# Fitting a nanobody to a DUF4913 protein

A tyrosine on one of the target's helices meets two loops of the starting nanobody, while a nearby target strand pairs with the nanobody's CDR3. The target is a DUF4913 domain-containing protein from Actinomycetes. Every structure and outcome here is a prediction, with no measurement behind it.

Target sequence: MDAIEPDDDDIEVVETTYANVAEFVEQFLLPTYRRNPAKHRWDPRWWEYQEVAMRLEALWRSFEYLRLEGPTGMAVFFRDYLDPTMRELTSENGPFWRLDKLGNERTVPDAWPSVSPPAGMF

Starting nanobody: EVQLVESGGGLVQPGGSLRLSCAASGRISSIIKMAWYRQAPGKGRELVAGINNPGITNYADSVKGRFTISRDNAKNTLYLQMNSLRPEDTAVYYCAAETVEFVEGRPVMIIRPEYWGQGTLVTVSS

Predicted complex (target, then binder):
């Protein structure tokens, strides 16, 4: 009397939209999440911050799963994952606290800048 | 390890209601979605309803409007409320827990129902 085994037909292999967190950040997150730079802090070398990289990895993985979850999956992604994550990361008390926002232009940029990570880092 | 234990199955008349429970224990932090499957005699196993960690639900068309999946996080227990039961709902109902694996170096992820309970029989008959 054996335990029930998973059916191989129940396994689903899904292509991710982005190959890694860096692609997700550069091609989706930064073009989509635009905020007043006078009130938000962001380092183009975000991948140099371990906490930032870890949180953005989690955010990317949440995107890849939730985009598959019916008509409300992306709404949940924005409300419960993207907005809280980016609010924390870009806050004056967040991981970018050392950045000085006073020297920034007061215009809203098209996208926050990114410097590509070293090859193979992700 | 995750252990899943179903309960609440039984005999019920057409039009009746039943509530199934699935108690989860062990390393449940690795689970991203829980679901109910059913298997009628001589048939393949089919998805009935699922609920993921944020609380997004999905249902098979055959049970929409009649069945409701829910979860009590304090008790780590999954429920299936089954209303307006029909003879074709007769099956062994299984609780399952799904995991997701991101494959290093490839742009893919793997979704699988990795953990299963023993099943609980639901019979809908006059």
């Amino acid at each position: 009397m054996d335990a029930i085994e998973p059916d191989d037909d129940d396994i689903e292999v899904v292509e991710t939209t982005y190959a890694n967190v860096a692609e997700f950040v550069e091609q989706f997150l930064l073009p989509t999440y635009r905020r007043n730079p006078a009130k938000h802090r962001w380092d183009p070398r975000w991948w140099e911050y371990q906490e930032v990289a870890m949180r953005l990895e989690a955010l990317w993985r949440s995107f890849e799963y939730l985009r598959l979850e019916g008509p409300t999956g992306m709404a949940v992604f924005f409300r419960d994952y993207l907005d809280p994550t980016m609010r924390e990361l870009t806050s004056e008390n967040g991981p970018f606290w050392r950045l000085d926002k006073l020297g920034n232009e007061r215009t809203v940029p098209d996208a926050w800048p990114s410097v590509s990570p070293p090859a193979g880092m992700f | 390890e995750v252990q899943l234990v179903e309960s609440g199955g039984g005999l019920v008349q057409p039009g009746g209601s039943l509530r199934l429970s699935c108690a989860a224990s062990g390393r449940i932090s690795s689970i991203i979605k829980m679901a109910w499957y059913r298997q009628a005699p001589g048939k393949g196993r089919e998805l009935v309803a699922g609920i993921n960690n944020p609380g997004i639900t999905n249902y098979a068309d055959s049970v929409k409007g009649r069945f409701t999946i829910s979860r009590d996080n304090a008790k780590n227990t999954l429920y299936l409320q089954m209303n307006s039961l029909r003879p074709e709902d007769t099956a062994v109902y299984y609780c399952a827990a799904e995991t997701v694996e991101f494959v290093e170096g490839r742009p893919v992820m793997i979704i699988r129902p990795e953990y299963w309970g023993q099943g609980t029989l639901v019979t809908v008959s006059s």

That tyrosine is Y65. Numbering runs sequentially along each chain, not by an antibody scheme. Mutations are always in the binder, and each design is built from and compared with the working design, the best so far.

## 1. F102→I and I111→K

What happens when CDR3 takes F102→I and I111→K?

Result: The design ranks far lower, with no reliable binding geometry. Binder F102 originally lies against target T16, W60, R61 and E64, and binder I111 against target Y65. Losing the ring or adding charge could each spoil that packing.

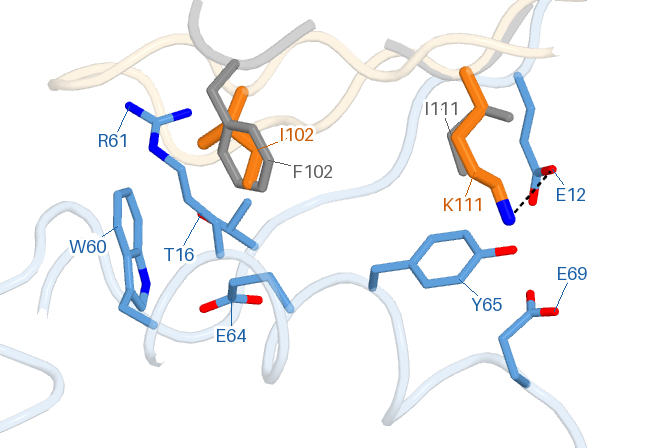
I111→K and F102→I, old side chains gray and new ones orange, with target W60, R61 and Y65 in blue. Only one of the repeated predictions is pictured each time, with dashes for its possible hydrogen bonds; a bond that most other predictions lack is treated as absent in the text.

## 2. I32→A, M109→L and R112→K

How do I32→A, M109→L and R112→K fare?

Result: Predicted binding is about the same, so the working design stays. A32 only grazes target Y65, L109 keeps target V14 and E64 but loses T16, and K112 still meets target I11. Framework contacts with target I4 disappear, apparently at little cost.

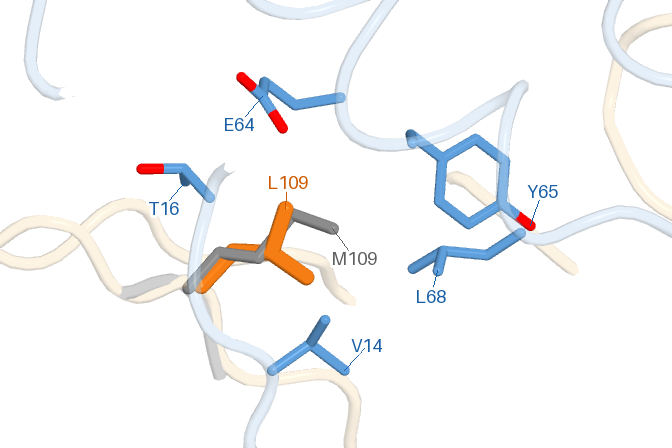
M109→L beside target V14, T16 and E64.

## 3. P54→A and F102→N

What follows from P54→A and F102→N?

Result: The pair is predicted to weaken binding greatly, and no trustworthy complex emerges. Binder P54 had rested on target V76 and Y81. Small, polar asparagine may replace the F102 ring poorly, though neither mutation is tested alone.

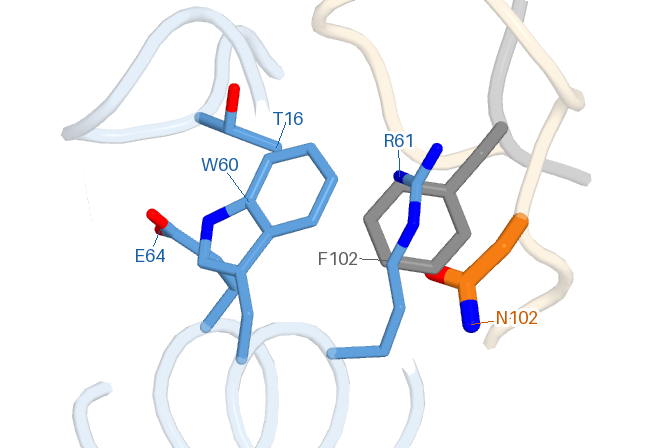
F102→N among target T16, W60, R61 and E64.

## 4. P107→H, M109→F and I111→H

Do P107→H, M109→F and I111→H help or hurt?

Result: They are expected to hurt badly, leaving the binder's placement uncertain. The original residues form backbone hydrogen bonds with target T16, V14 and E12, respectively. Bulky rings may disturb this strand pairing.

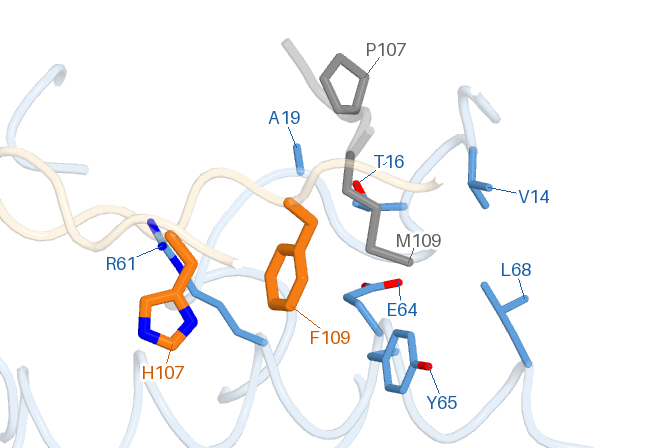
M109→F and P107→H, laid onto the earlier pose, near target V14, T16 and A19.

## 5. I32→T, F102→E and P107→E

Where do I32→T, F102→E and P107→E leave the design?

Result: It comes out far behind in the prediction, without a dependable pose. Nonpolar binder residues that touched target Y65, W60 and A19 become polar or charged. Glutamate at 102 might also repel target E64.

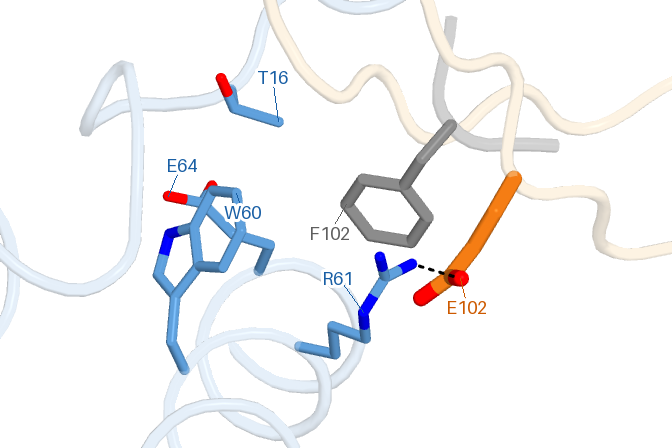
F102→E with target W60, R61 and E64.

## 6. I32→A, V108→I and R112→K

What is the effect of I32→A, V108→I and R112→K?

Result: This combination ranks higher and becomes the working design. A32 and K112 retain target Y65 and I11, respectively, while I108 keeps target V13 but loses E15, so the contacts do not explain the gain. Design 2 shares the mutations at 32 and 112, suggesting that adding I108, keeping M109, or both make the difference.

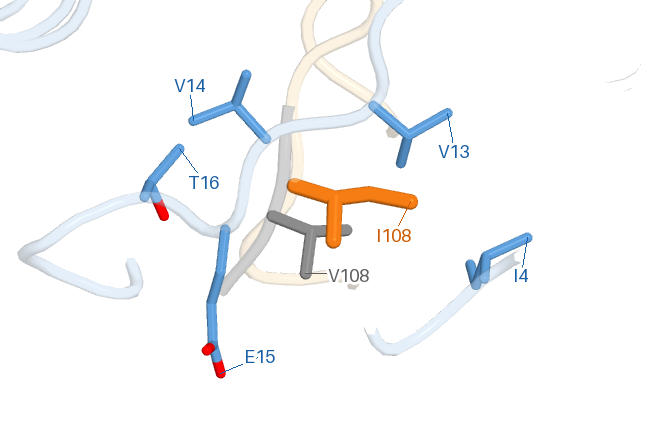
V108→I alongside target V13, V14 and E15.

## 7. F102→V and K112→D

How does binding respond to F102→V and K112→D?

Result: A steep decline is predicted, with no credible bound arrangement. Valine probably cannot cover the target surface around W60 as phenylalanine does. Aspartate, replacing a lysine that lay on target I11, also brings negative charge toward an acidic stretch.

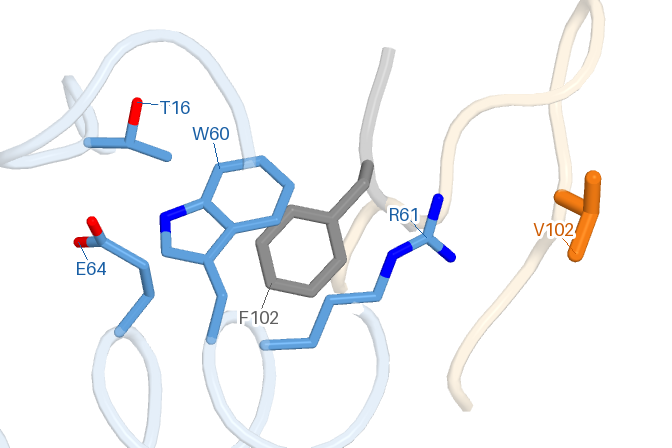
F102→V, placed on the earlier pose, by target T16, W60 and R61.

## 8. K33→R, P54→L and I56→K

What do K33→R, P54→L and I56→K do in CDR1 and CDR2?

Result: They are predicted to impair binding. Although still positive, R33 loses the salt bridge to target E69. L54 touches target E69 and V76 but leaves Y81, and K56 gives up target V76 to skim G70. New contacts elsewhere apparently do not compensate.

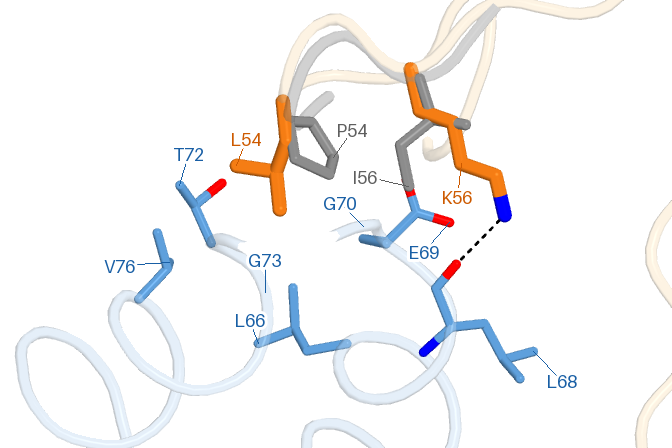
P54→L and I56→K near target E69, G70 and V76, with the old binder laid onto the new pose.

## 9. M109→D and I111→Y

How does a design with M109→D and I111→Y rank?

Result: It ranks much lower, and its docking is unresolved. Binder M109 had nestled against target V14, T16 and E64, a partly nonpolar, partly acidic setting that probably disfavors aspartate. Tyrosine at 111 may add crowding.

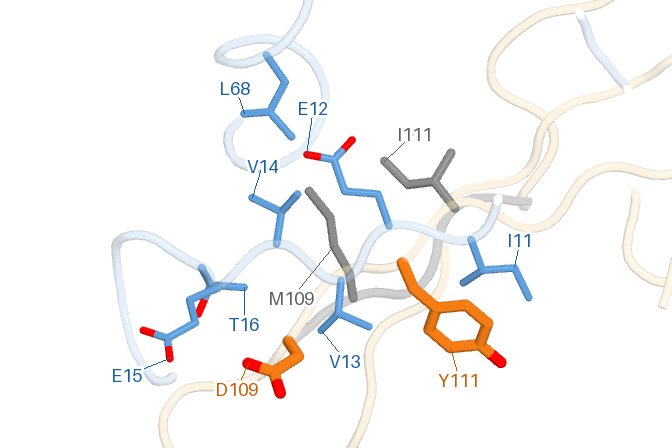
M109→D and I111→Y along target E12, V14 and T16.

## 10. A32→T, I56→L and M109→Y

What comes of A32→T, I56→L and M109→Y?

Result: The design falls behind in the prediction. T32 and L56 keep their partners. Y109 preserves the backbone pairing, trades target T16 for Y65 and hydrogen-bonds to the backbone of target E64. However, binder K33 loses its salt bridge to target E69, which may outweigh the additions.

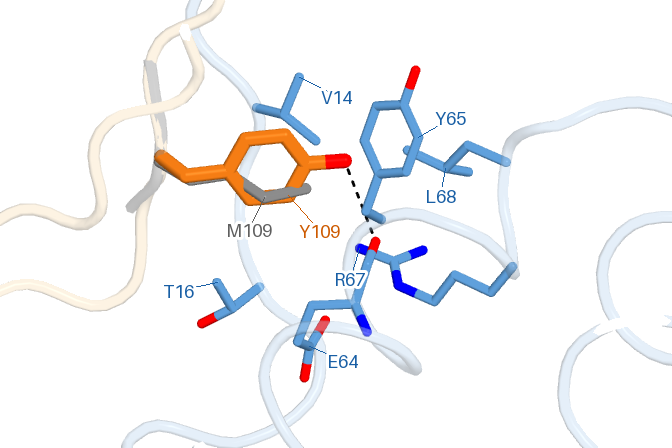
M109→Y amid target V14, E64 and Y65.

## 11. F102→E, I108→D and I111→H

Which way do F102→E, I108→D and I111→H move binding?

Result: Much weaker binding is expected, and the complex cannot be modelled with confidence. Hydrophobic binder residues that met target W60, V13 and Y65 are all replaced, and the added acids plausibly suit this glutamate-rich site poorly.

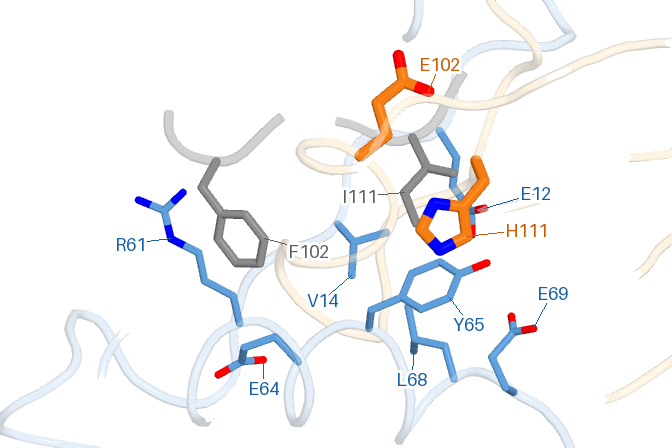
I111→H and F102→E, overlaid on the earlier pose, near target E12, R61 and Y65.

## 12. F102→Y and M109→D

What if F102→Y accompanies M109→D?

Result: The design lands far behind in the prediction, with no convincing pose. As in design 9, aspartate replaces the methionine lying on target V14. That could account for the drop, so the effect of tyrosine's extra hydroxyl remains unclear.

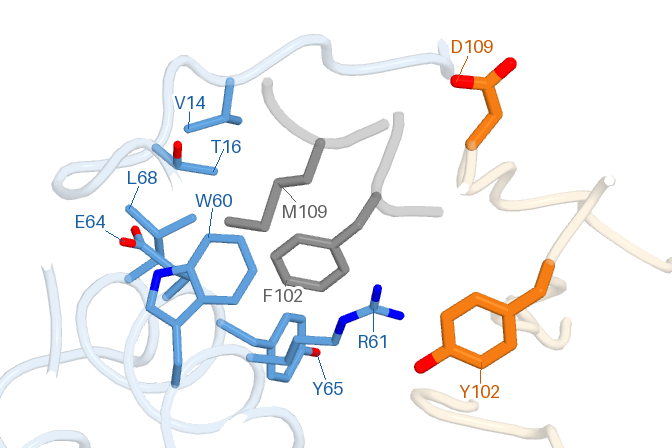
M109→D and F102→Y, set onto the earlier pose, beside target V14, W60 and E64.

## 13. A32→L and I111→L

How do A32→L and I111→L compare with the working design?

Result: Together they are predicted to weaken binding. L111 keeps its contacts and adds target V14, but L32 merely brushes target Y65. Binder K33 and I56 lose target E69 and V76, respectively, perhaps because the leucines nudge CDR1 and CDR2 aside.

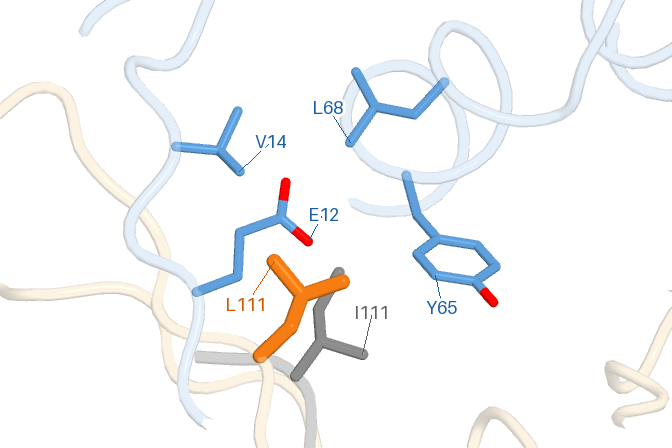
I111→L next to target E12, V14 and Y65.

## 14. P54→A and P113→I

What happens with P54→A and P113→I?

Result: The pair is predicted to improve binding and joins the working design. A54 keeps target Y81 but releases V76. I113 still lies against target D10 and gains a backbone hydrogen bond to it. Proline lacks an amide hydrogen, so replacing it plausibly extends the strand pairing, although the two mutations are not separated.

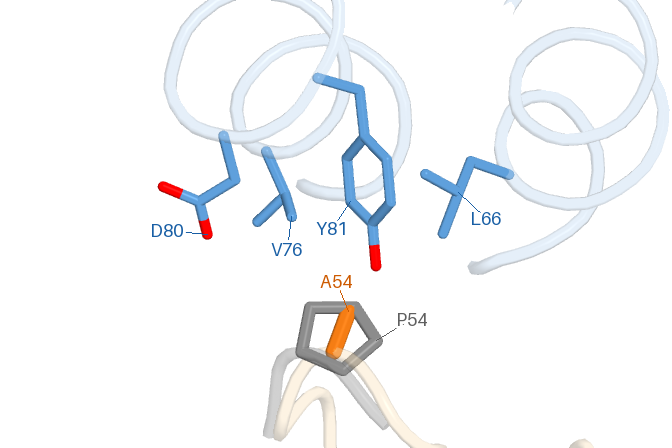
P54→A near target V76 and Y81.

## 15. A32→L, N52→L and I111→R

Do A32→L, N52→L and I111→R help or hurt?

Result: They are expected to hurt. R111 gains contact with target Y65 and a salt bridge to E69, but L52 cannot make asparagine's hydrogen bond to that glutamate. L32 again scarcely reaches Y65, and binder A54 and M109 lose target Y81 and T16. These losses seem to outweigh the new charge pair.

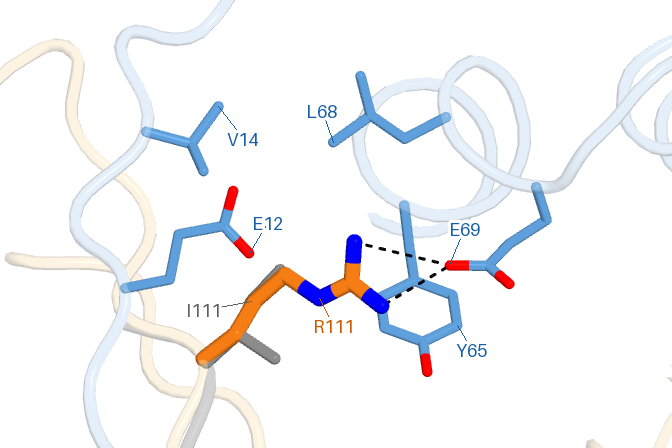
I111→R with target E12, Y65 and E69.

## 16. F102→W, I108→N and K112→N

Where does a design with F102→W, I108→N and K112→N stand?

Result: It ranks far lower. W102 meets the same target residues as phenylalanine, but the binder shifts. N108 and N112 exchange packing against target V13 and I11 for hydrogen bonds to T16, A19 and E12, and binder M109 loses T16. The larger ring, the lost nonpolar contact, or both may be responsible.

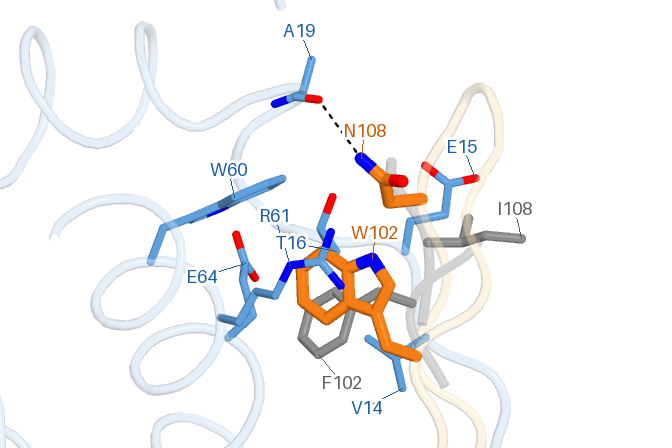
F102→W and I108→N around target T16, A19 and W60.

## What this target wants

Design 14 is the best overall. Carrying I32→A, P54→A, V108→I, R112→K and P113→I, it ranks far above the start and has a confidently predicted interface.

Final nanobody: EVQLVESGGGLVQPGGSLRLSCAASGRISSIAKMAWYRQAPGKGRELVAGINNAGITNYADSVKGRFTISRDNAKNTLYLQMNSLRPEDTAVYYCAAETVEFVEGRPIMIIKIEYWGQGTLVTVSS

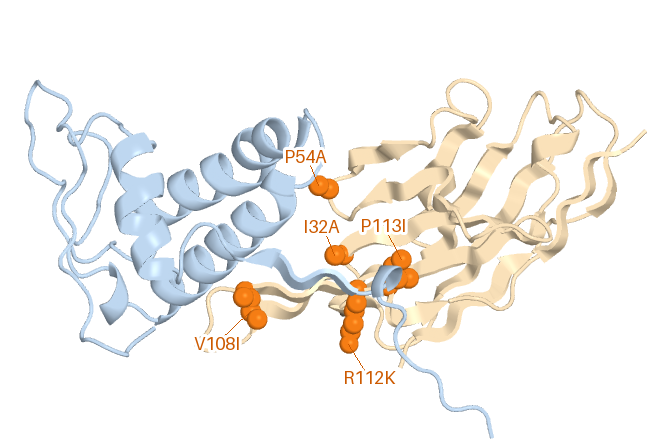
The final complex, target pale blue and binder pale orange, with side chains changed from the start as orange spheres.

The predictions favor a CDR3 whose backbone at 107, 109, 111 and 113 pairs with target T16, V14, E12 and D10. Its preferred side chains are mostly nonpolar: P107, M109, and isoleucine at 108, 111 and 113, with K112 lying on target I11. Binder F102 appears to anchor the loop by target W60, since every design replacing it falls far behind, though always alongside other mutations.

Against the target's helices, the favored binder sets A32 and V100 on Y65, A54 on Y81 and I56 on V76, while K33 and N52 supply a salt bridge and a hydrogen bond to target E69.

The predictions discourage combinations that put acids at CDR3 contact positions, aromatic rings at 109, leucine at 32, or substitutes for I111. They also disfavor new contacts that come at the expense of the existing bonds to target E69.